The target is a deazaflavin-dependent oxidoreductase of the nitroreductase family, from Gammaproteobacteria.

Target sequence: MADWQWVTRIHKAVFKATDGRLGGSLMGIPMVMMHTIGAKSGETRSIPVACYPHPEGLLVLASNNGGPKMPAWYYNMRAHPEFDIQFKREKRRVRAEQISEQERLQYWDAMSEINPRIVHYWHNAQAEHNRQIPVILLRTLEVLS

Starting minibinder sequence: MKTEAEKLEEQIKFIEAMMEYLEREFYEEFDKYKKSVGLPDLDEDDYDRYPDPDFREYRELYNHAMFALYVIQDDLEEKLEKLQ

Computed backbone of the complex, before any changes:
Amino acid sequence: MADWQWVTRIHKAVFKATDGRLGGSLMGIPMVMMHTIGAKSGETRSIPVACYPHPEGLLVLASNNGGPKMPAWYYNMRAHPEFDIQFKREKRRVRAEQISEQERLQYWDAMSEINPRIVHYWHNAQAEHNRQIPVILLRTLEVLS
Amino acid sequence: MKTEAEKLEEQIKFIEAMMEYLEREFYEEFDKYKKSVGLPDLDEDDYDRYPDPDFREYRELYNHAMFALYVIQDDLEEKLEKLQ
């Protein structure tokens, strides 16, 4: 792709650009790596997403940053709801299930405190695209390691 | 001589810089890729829609690398918090 001299020049530019505080916007927002199964291919498709605590597992939002379409992994979960995840250093087998609007409202304030951007995603999806963002529980079935 | 907290802060800043660099590099190449394949609305995580398996593999490597860096950063931040 790029030759390694380009990588060296970009590496130097990154060091210089980060002399100040840069890119700390995701600090404190927990992430989960999801190893979903492709709806058509059946192949494992790995994607990290923001996640939120739930007594039975983790919550994730199919927000696609408030855009007009569901993220591809939402459809993968519907087709293959059992898959593996990694949260921190812990690997789990989970079952994905969309929670009710009532349960979403129960957790929404706590989730919004962790990541205030989800409020903007919710409003933009509804106002701009007439879309309500699904909230998905990754219910822990088994801790694998 | 730097304190343990100062060493951790430098390591955290370095991890942040690496993540920023990788993110910029990926999305610059992805924007070019979308134009080259005529799919301006391609979702970077819709792996089944990639016409080119090499770029799909690049996205997968990117996702794994970013998560690994996130885990390291999270560990360093926890260590720093305990010193304060």
């Amino acid at each position: 792709m790029a030759d390694w001299q380009w990588v060296t020049r970009i590496h130097k530019a990154v060091f210089k650009a980060t002399d100040g505080r840069l890119g700390g916007s995701l600090m404190g927002i927990p992430m989960v790596m999801m190893h979903t199964i492709g709806a058509k291919s059946g192949e494992t498709r790995s994607i990290p997403v923001a996640c939120y605590p739930h007594p039975e597992g983790l919550l994730v939002l199919a927000s696609n940053n408030g855009g007009p379409k569901m993220p591809a992994w939402y459809y993968n979960m519907r087709a293959h709801p059992e898959f593996d995840i990694q949260f921190k250093r812990e690997k789990r087998r989970v079952r994905a299930e969309q929670i009710s609007e009532q349960e979403r409202l129960q957790y929404w304030d706590a989730m919004s405190e962790i990541n205030p951007r989800i409020v903007h995603y919710w409003h933009n999806a509804q106002a701009e695209h007439n879309r309500q963002i699904p909230v998905i529980l990754l219910r822990t079935l088994e801790v694998l390691s | 001589m730097k304190t343990e907290a100062e060493k951790l802060e430098e390591q955290i800043k370095f991890i942040e810089a690496m993540m920023e660099y990788l993110e910029r590099e990926f999305y610059e190449e992805f924007d070019k890729y979308k134009k080259s394949v005529g799919l301006p609305d391609l979702d970077e995580d819709d792996y089944d829609r990639y016409p080119d398996p090499d770029f799909r593999e690049y996205r997968e490597l990117y996702n794994h690398a970013m998560f690994a860096l996130y885990v390291i950063q999270d560990d360093l931040e926890e260590k720093l918090e305990k010193l304060q």

Nothing here is measured: all structures and effects on binding are computed predictions.

The binder is first changed by p.Glu16Lys and p.Asn63Asp, and a large impairment of binding is predicted. Glu16 has no stable contact, but Asn63, on the second helix, hydrogen-bonds to the backbone of target Ser46 and rests against target Pro48. The variant cannot be placed reliably, perhaps because aspartate lacks the amide's hydrogen-bond donor. The starting design remains the parent, on which each variant is built until one improves on it.

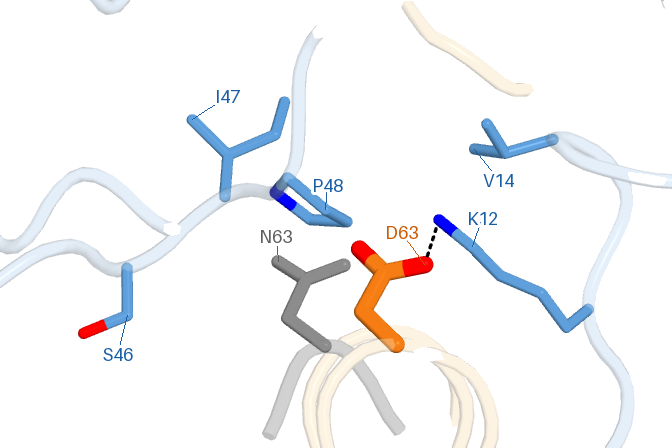
The p.Asn63Asp site with target Ser46, Ile47 and Pro48, showing the old side chain in gray, the new in orange and target residues in blue. Here and below, any dashes link polar atoms that lie close in one sampled model; the description keeps to bonds found in a majority of the models.

Probably, p.Glu20Met with p.Asp46Asn leaves the binder holding the target about as tightly in the model. Position 20 stays out of contact, and loop residue 46 meets target Ala72 with or without its charge. As the pose shifts, binder Glu60 trades its salt bridge to target Arg45 for hydrogen bonds to target Ser46. The parent is kept.

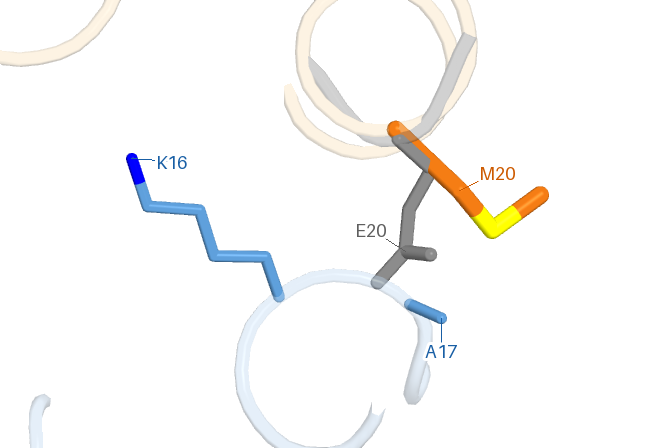
The p.Glu20Met site with target Lys16 and Ala17, the old binder superposed on the new pose.

Relative to the parent, p.Glu16Ile with p.Glu60Gln is predicted to favor complex formation strongly. Ile16, on the first helix, now grazes target Met27. Gln60 replaces the salt bridge to target Arg45 with packing against that residue and a hydrogen bond to the target's Ser46 backbone. A nonpolar side chain at 16 and a neutral amide at 60 may suit the shifted pose, although their contributions cannot be separated. This variant becomes the parent.

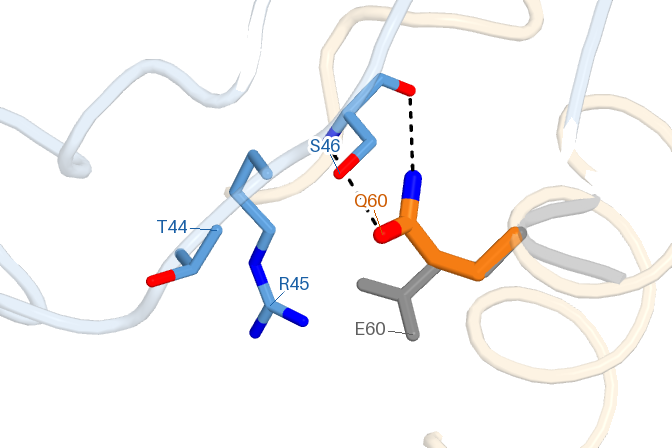
The p.Glu60Gln site with target Thr44, Arg45 and Ser46, the old binder superposed on the new pose.

With p.Glu23Ser and p.His64Phe, affinity is expected to fall sharply. Position 23 loses a glancing contact with target Gly23, while Phe64 presses on target Met33, His35 and Ser46, which histidine only brushes. Binder Gln60 and Asn63 both lose their hydrogen bonds to the target's Ser46 backbone, suggesting that the larger ring gains packing at the expense of polar anchoring. Neither mutation is retained.

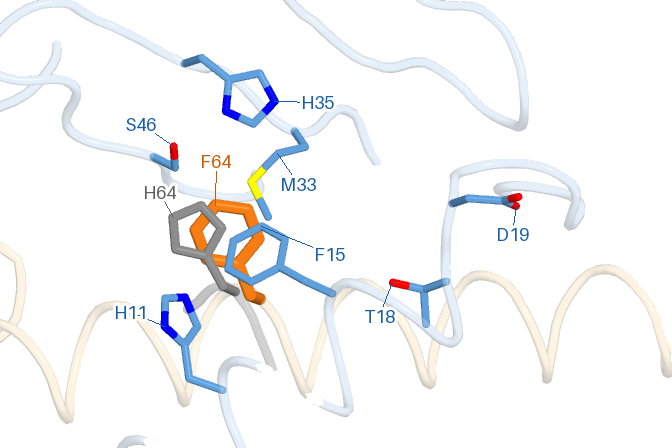
The p.His64Phe site with target Met33, His35 and Ser46.

Together, p.Gln60His and p.Phe67His make a much weaker predicted binder, which is discarded. In the parent, Phe67 lies against target Met31, Val32, Met33 and Gln86, a largely nonpolar patch of strand. Histidine may be too polar there, or unable to reproduce the backbone bond of Gln60, but no dependable pose is available to decide.

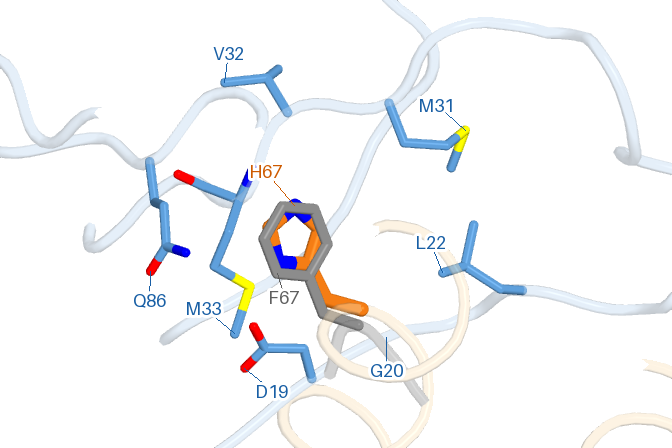
The p.Phe67His site with target Met31, Val32, Met33 and Gln86, superposed on the parent's pose.

When the binder receives p.Tyr27Asp, p.Tyr62Ser and p.His64Ile, modelled binding is severely impaired. Positions 27 and 62 have no lasting target contact before or after, and Ile64 keeps only a light touch on target Met33. Binder Gln60 and Val71 lose their packing against target Arg45 and Arg89, respectively. Removing the tyrosines might also disturb the binder's own helices. The parent stands.

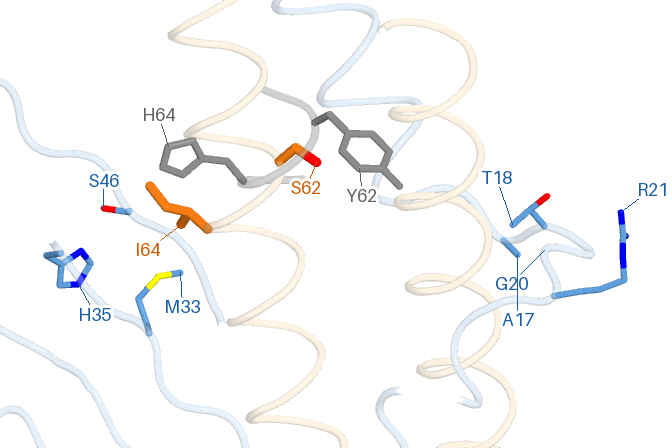
The p.His64Ile and p.Tyr62Ser sites with target Arg21, Met33, His35 and Ser46.

The pair p.Leu61Tyr and p.Tyr70Glu is predicted to leave the binder attached far less tightly, and is dropped. Leu61 makes no consistent contact, whereas Tyr70 lies against target Met31 and hydrogen-bonds to its backbone. The variant has no trustworthy pose; exchanging an aromatic ring for a charge beside methionine is a plausible cause.

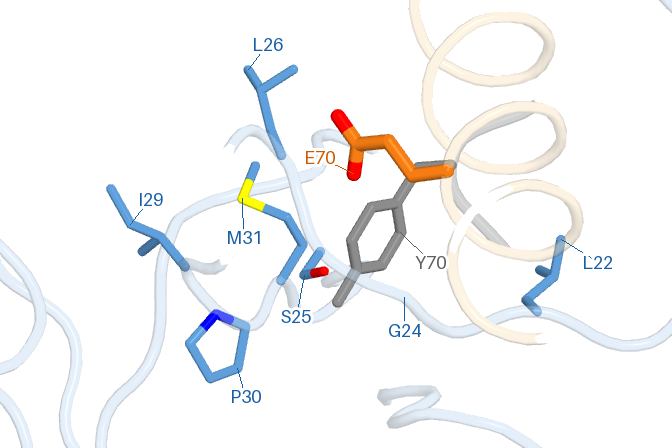
The p.Tyr70Glu site with target Ser25, Pro30 and Met31.

Compared with the parent, p.Met19Leu, p.Asn63Gly and p.Tyr70Trp seem to disfavor the modelled complex strongly. Leu19 skims target Leu22 and now Leu26, and Trp70 spreads over target Leu26, Met31 and Pro48. However, binder positions 60, 63 and 70 all lose their hydrogen bonds to the target backbone. Added nonpolar contact apparently fails to compensate, and the parent is kept.

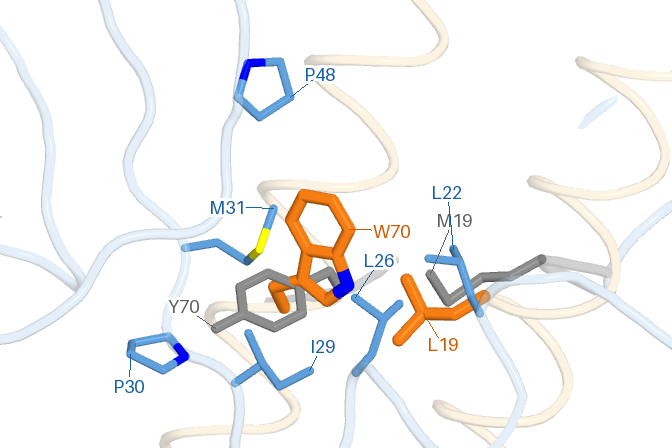
The p.Tyr70Trp and p.Met19Leu sites with target Leu22, Leu26, Met31 and Pro48.

After p.Met19Leu, p.Asp45Asn and p.His64Val, computed affinity decreases greatly. In the parent, Met19 grazes target Leu22, Asp45 rests on target Ile47, and His64 lightly meets target Met33, His35 and Ser46. Valine is a poor helix former and lacks histidine's polarity, but without a reliable pose the cause remains open. The variant is set aside.

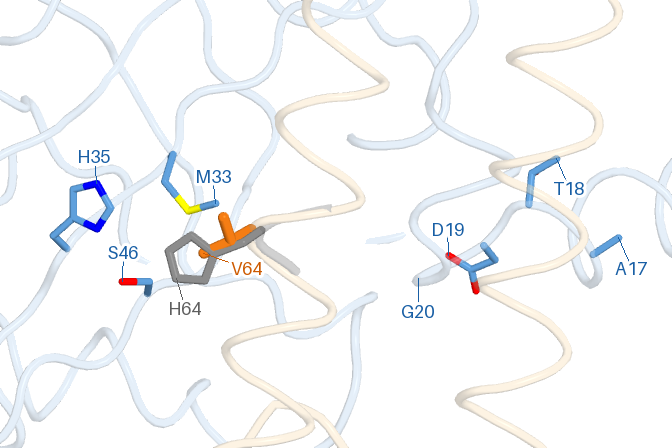
The p.His64Val site with target Met33, His35 and Ser46.

Combining p.Gln60Leu, p.Phe67Trp and p.Asp74Trp yields a far weaker binder in the prediction, with no settled placement. Leucine cannot supply the side-chain hydrogen bond to target Ser46, Trp74 cannot form the salt bridge to target Lys88, and Trp67 may crowd the patch around target Met33. Any of these could matter, and none is carried forward.

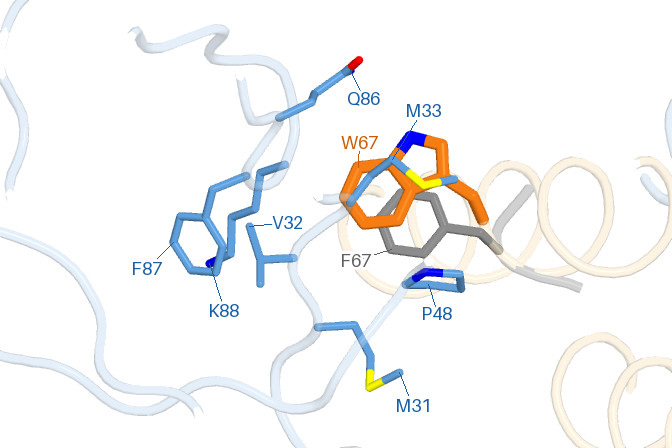
The p.Phe67Trp site with target Met31, Met33, Gln86 and Lys88.

The binder is next changed by p.Asp48Ser, p.His64Gln and p.Phe67Asp, and a large predicted impairment follows. Asp48 only brushes target Lys40 and Ser41, and the contacts of His64 are similarly light. Although no pose is credible, suspicion falls on Asp67, which would bring a carboxylate against target Met31, Val32 and Met33. The parent is unchanged.

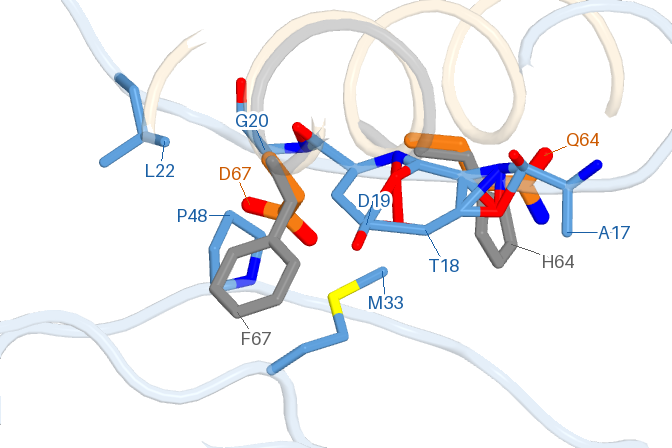
The p.Phe67Asp and p.His64Gln sites with target Leu22, Met33 and Pro48, superposed on the parent's pose.

In the model, p.Glu44Asp, p.Tyr62Arg and p.Gln73Glu probably loosen binding, so they are not adopted. Loop residue 44 loses its salt bridge to target Arg21, perhaps because aspartate has a shorter reach. Position 73 gives up a faint contact with target Met27, and position 62 remains unengaged. Binder Asp45 also leaves target Ile47 for the backbone of target Ala72.

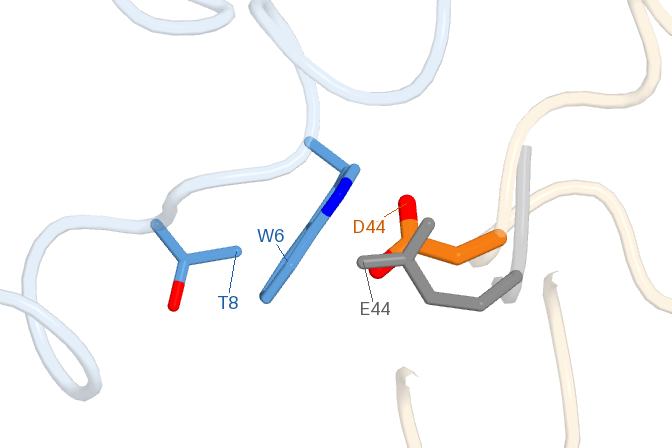
The p.Glu44Asp site with target Trp6 and Thr8, the old binder superposed on the new pose.

Relative to the parent, p.Ala65Ile with p.Phe67Met is computed to disfavor association heavily. Ala65 has no regular target partner, and the variant's position is uncertain. Flexible methionine may cover the target's Met31 to Met33 stretch less well than a flat ring, or isoleucine may strain the binder's helix. Both mutations are abandoned.

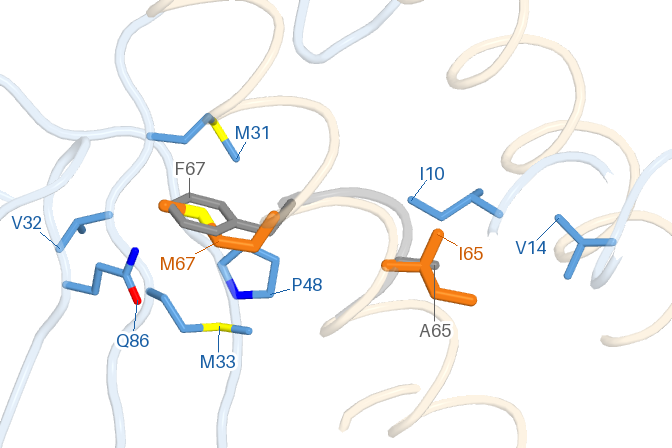
The p.Phe67Met and p.Ala65Ile sites with target Met31, Val32, Met33 and Gln86.

With p.Ala68Gln and p.Gln73His, affinity is expected to stay about level. Gln68 gains a slight contact with target Gln86, while position 73 loses its own with target Met27, so both sites appear peripheral. Binder Gln60 stops packing against target Arg45, which suggests that this contact is dispensable. The parent is retained.

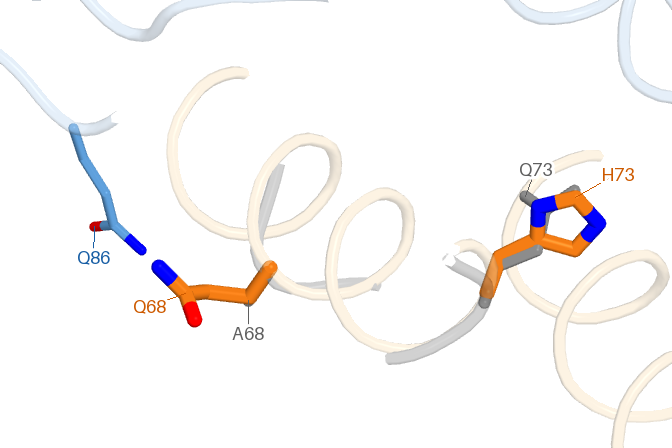
The p.Gln73His and p.Ala68Gln sites with target Gln86, the old binder superposed on the new pose.

Introducing p.Tyr47Leu and p.Gln73Lys gives a predicted binder about as good as the parent, which stays in place. In the loop, Leu47 preserves tyrosine's packing against target Arg45 but not its hydrogen bond to the target's Ser46 backbone. Lys73 grazes target Leu26 instead of Met27. An aliphatic side chain thus seems sufficient at 47.

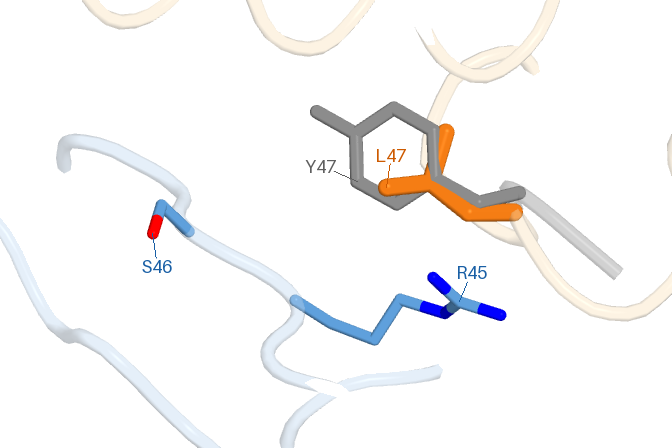
The p.Tyr47Leu site with target Arg45 and Ser46.

When the binder takes p.Glu44Pro, p.Tyr47Leu and p.Asp75Glu, predicted binding is enhanced. Pro44 reduces the salt bridge with target Arg21 to a light touch, but may compensate by stiffening the loop. Leu47 again lies against target Arg45, and binder Asp48 regains a hydrogen bond to target Ser41. The longer Glu75 keeps the salt bridge to target Arg89 and adds packing against it. No mutation can be credited alone, and all three enter the new parent.

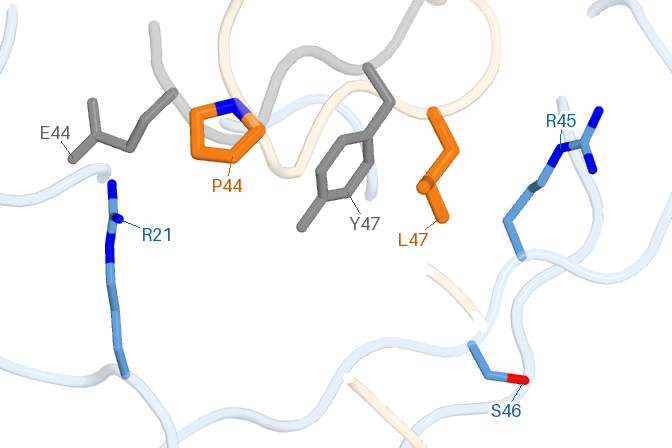
The p.Tyr47Leu and p.Glu44Pro sites with target Arg21, Arg45 and Ser46.

The mutations p.Met66Phe and p.Phe67Leu are expected to leave the target far less tightly bound, and are rejected. In the parent, Met66 sits against target Leu22, next to Phe67 on the strand patch. No convincing pose emerges. A rigid ring may fit poorly at 66, or leucine may cover too little of the patch.

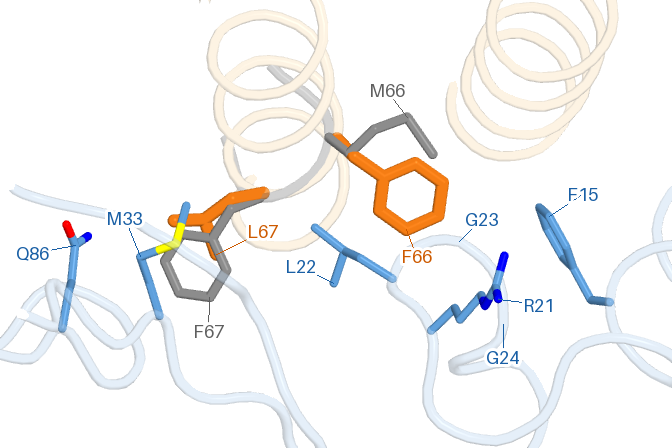
The p.Phe67Leu and p.Met66Phe sites with target Leu22, Met33 and Gln86, superposed on the parent's pose.

Against the parent, p.Glu23Ala with p.Lys32Ala seems to leave modelled complex formation essentially unaffected. Glu23 only skims target Val14, Thr18 and Leu22, and alanine still reaches target Thr18; position 32 stays out of contact. Binder Tyr27 loses a hydrogen bond to target Arg21 while binder Arg56 settles against target Arg45, possibly an even exchange. The parent is kept.

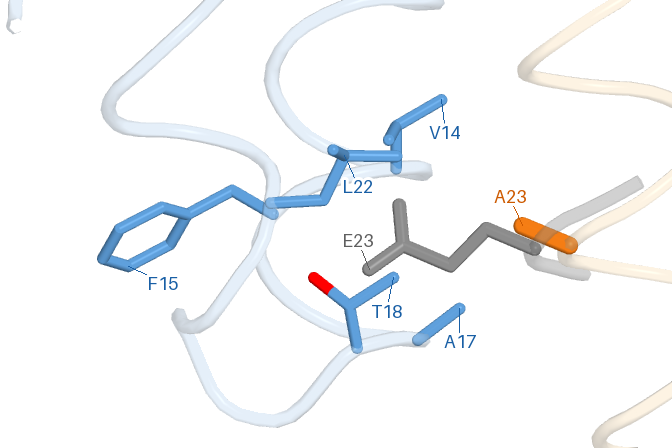
The p.Glu23Ala site with target Val14, Thr18 and Leu22.

Following p.Asp48Gly, p.Asn63Lys and p.Met66Ala, predicted affinity drops steeply. Glycine removes the carboxylate that engages target Ser41 and Arg45, and alanine offers little to target Leu22. Lysine puts a long, charged chain where a compact amide meets the target's Ser46 backbone. The variant cannot be positioned with confidence, so these explanations remain inferences.

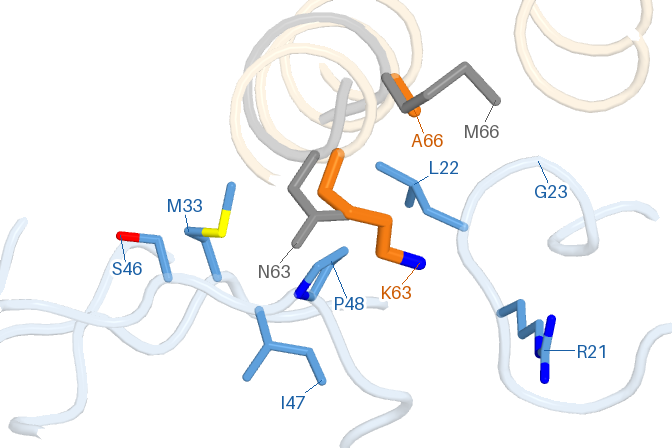
The p.Asn63Lys and p.Met66Ala sites with target Leu22, Ser46 and Pro48, superposed on the parent's pose.

The best design overall carries p.Glu16Ile, p.Glu44Pro, p.Tyr47Leu, p.Glu60Gln and p.Asp75Glu. It is predicted to bind far better than the starting design, through a confidently modelled interface.

Final sequence: MKTEAEKLEEQIKFIIAMMEYLEREFYEEFDKYKKSVGLPDLDPDDLDRYPDPDFREYRQLYNHAMFALYVIQDELEEKLEKLQ

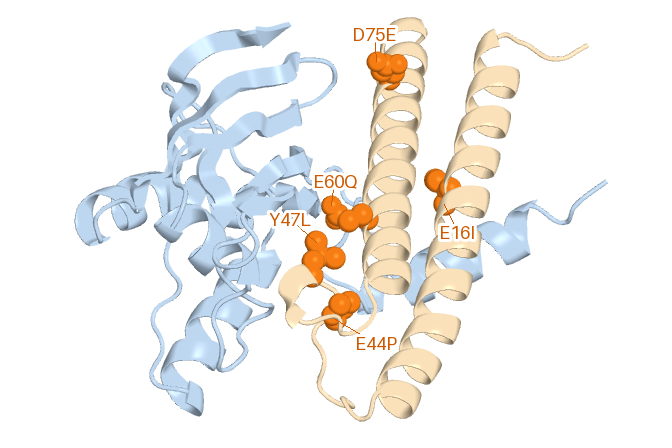
The whole final complex, with the target pale blue, the binder pale orange and side chains that differ from the start as orange spheres.

The predictions favor a binder whose second helix lays Phe67 and Tyr70 over the target's Met31 to Met33 strand, with Met66 against target Leu22. Beside this patch, they favor neutral amides at 60 and 63 that hydrogen-bond to the target's Ser46 backbone. Acidic residues at 74, 75 and 78 complement target Lys88 and Arg89. The preferred loop carries Pro44, with Leu47 and Asp48 engaging target Arg45, while on the first helix Ile16 rests against target His11 and Tyr27 against target Arg21.

Because every variant combines mutations, lessons about single positions are provisional. Still, all variants that replace binder Asn63, His64, Met66, Phe67 or Tyr70 fare far worse, even when the replacement at 67 is hydrophobic. The predictions therefore favor preserving these residues, keeping charge off the nonpolar patch, and avoiding bulk that costs hydrogen bonds to the target backbone.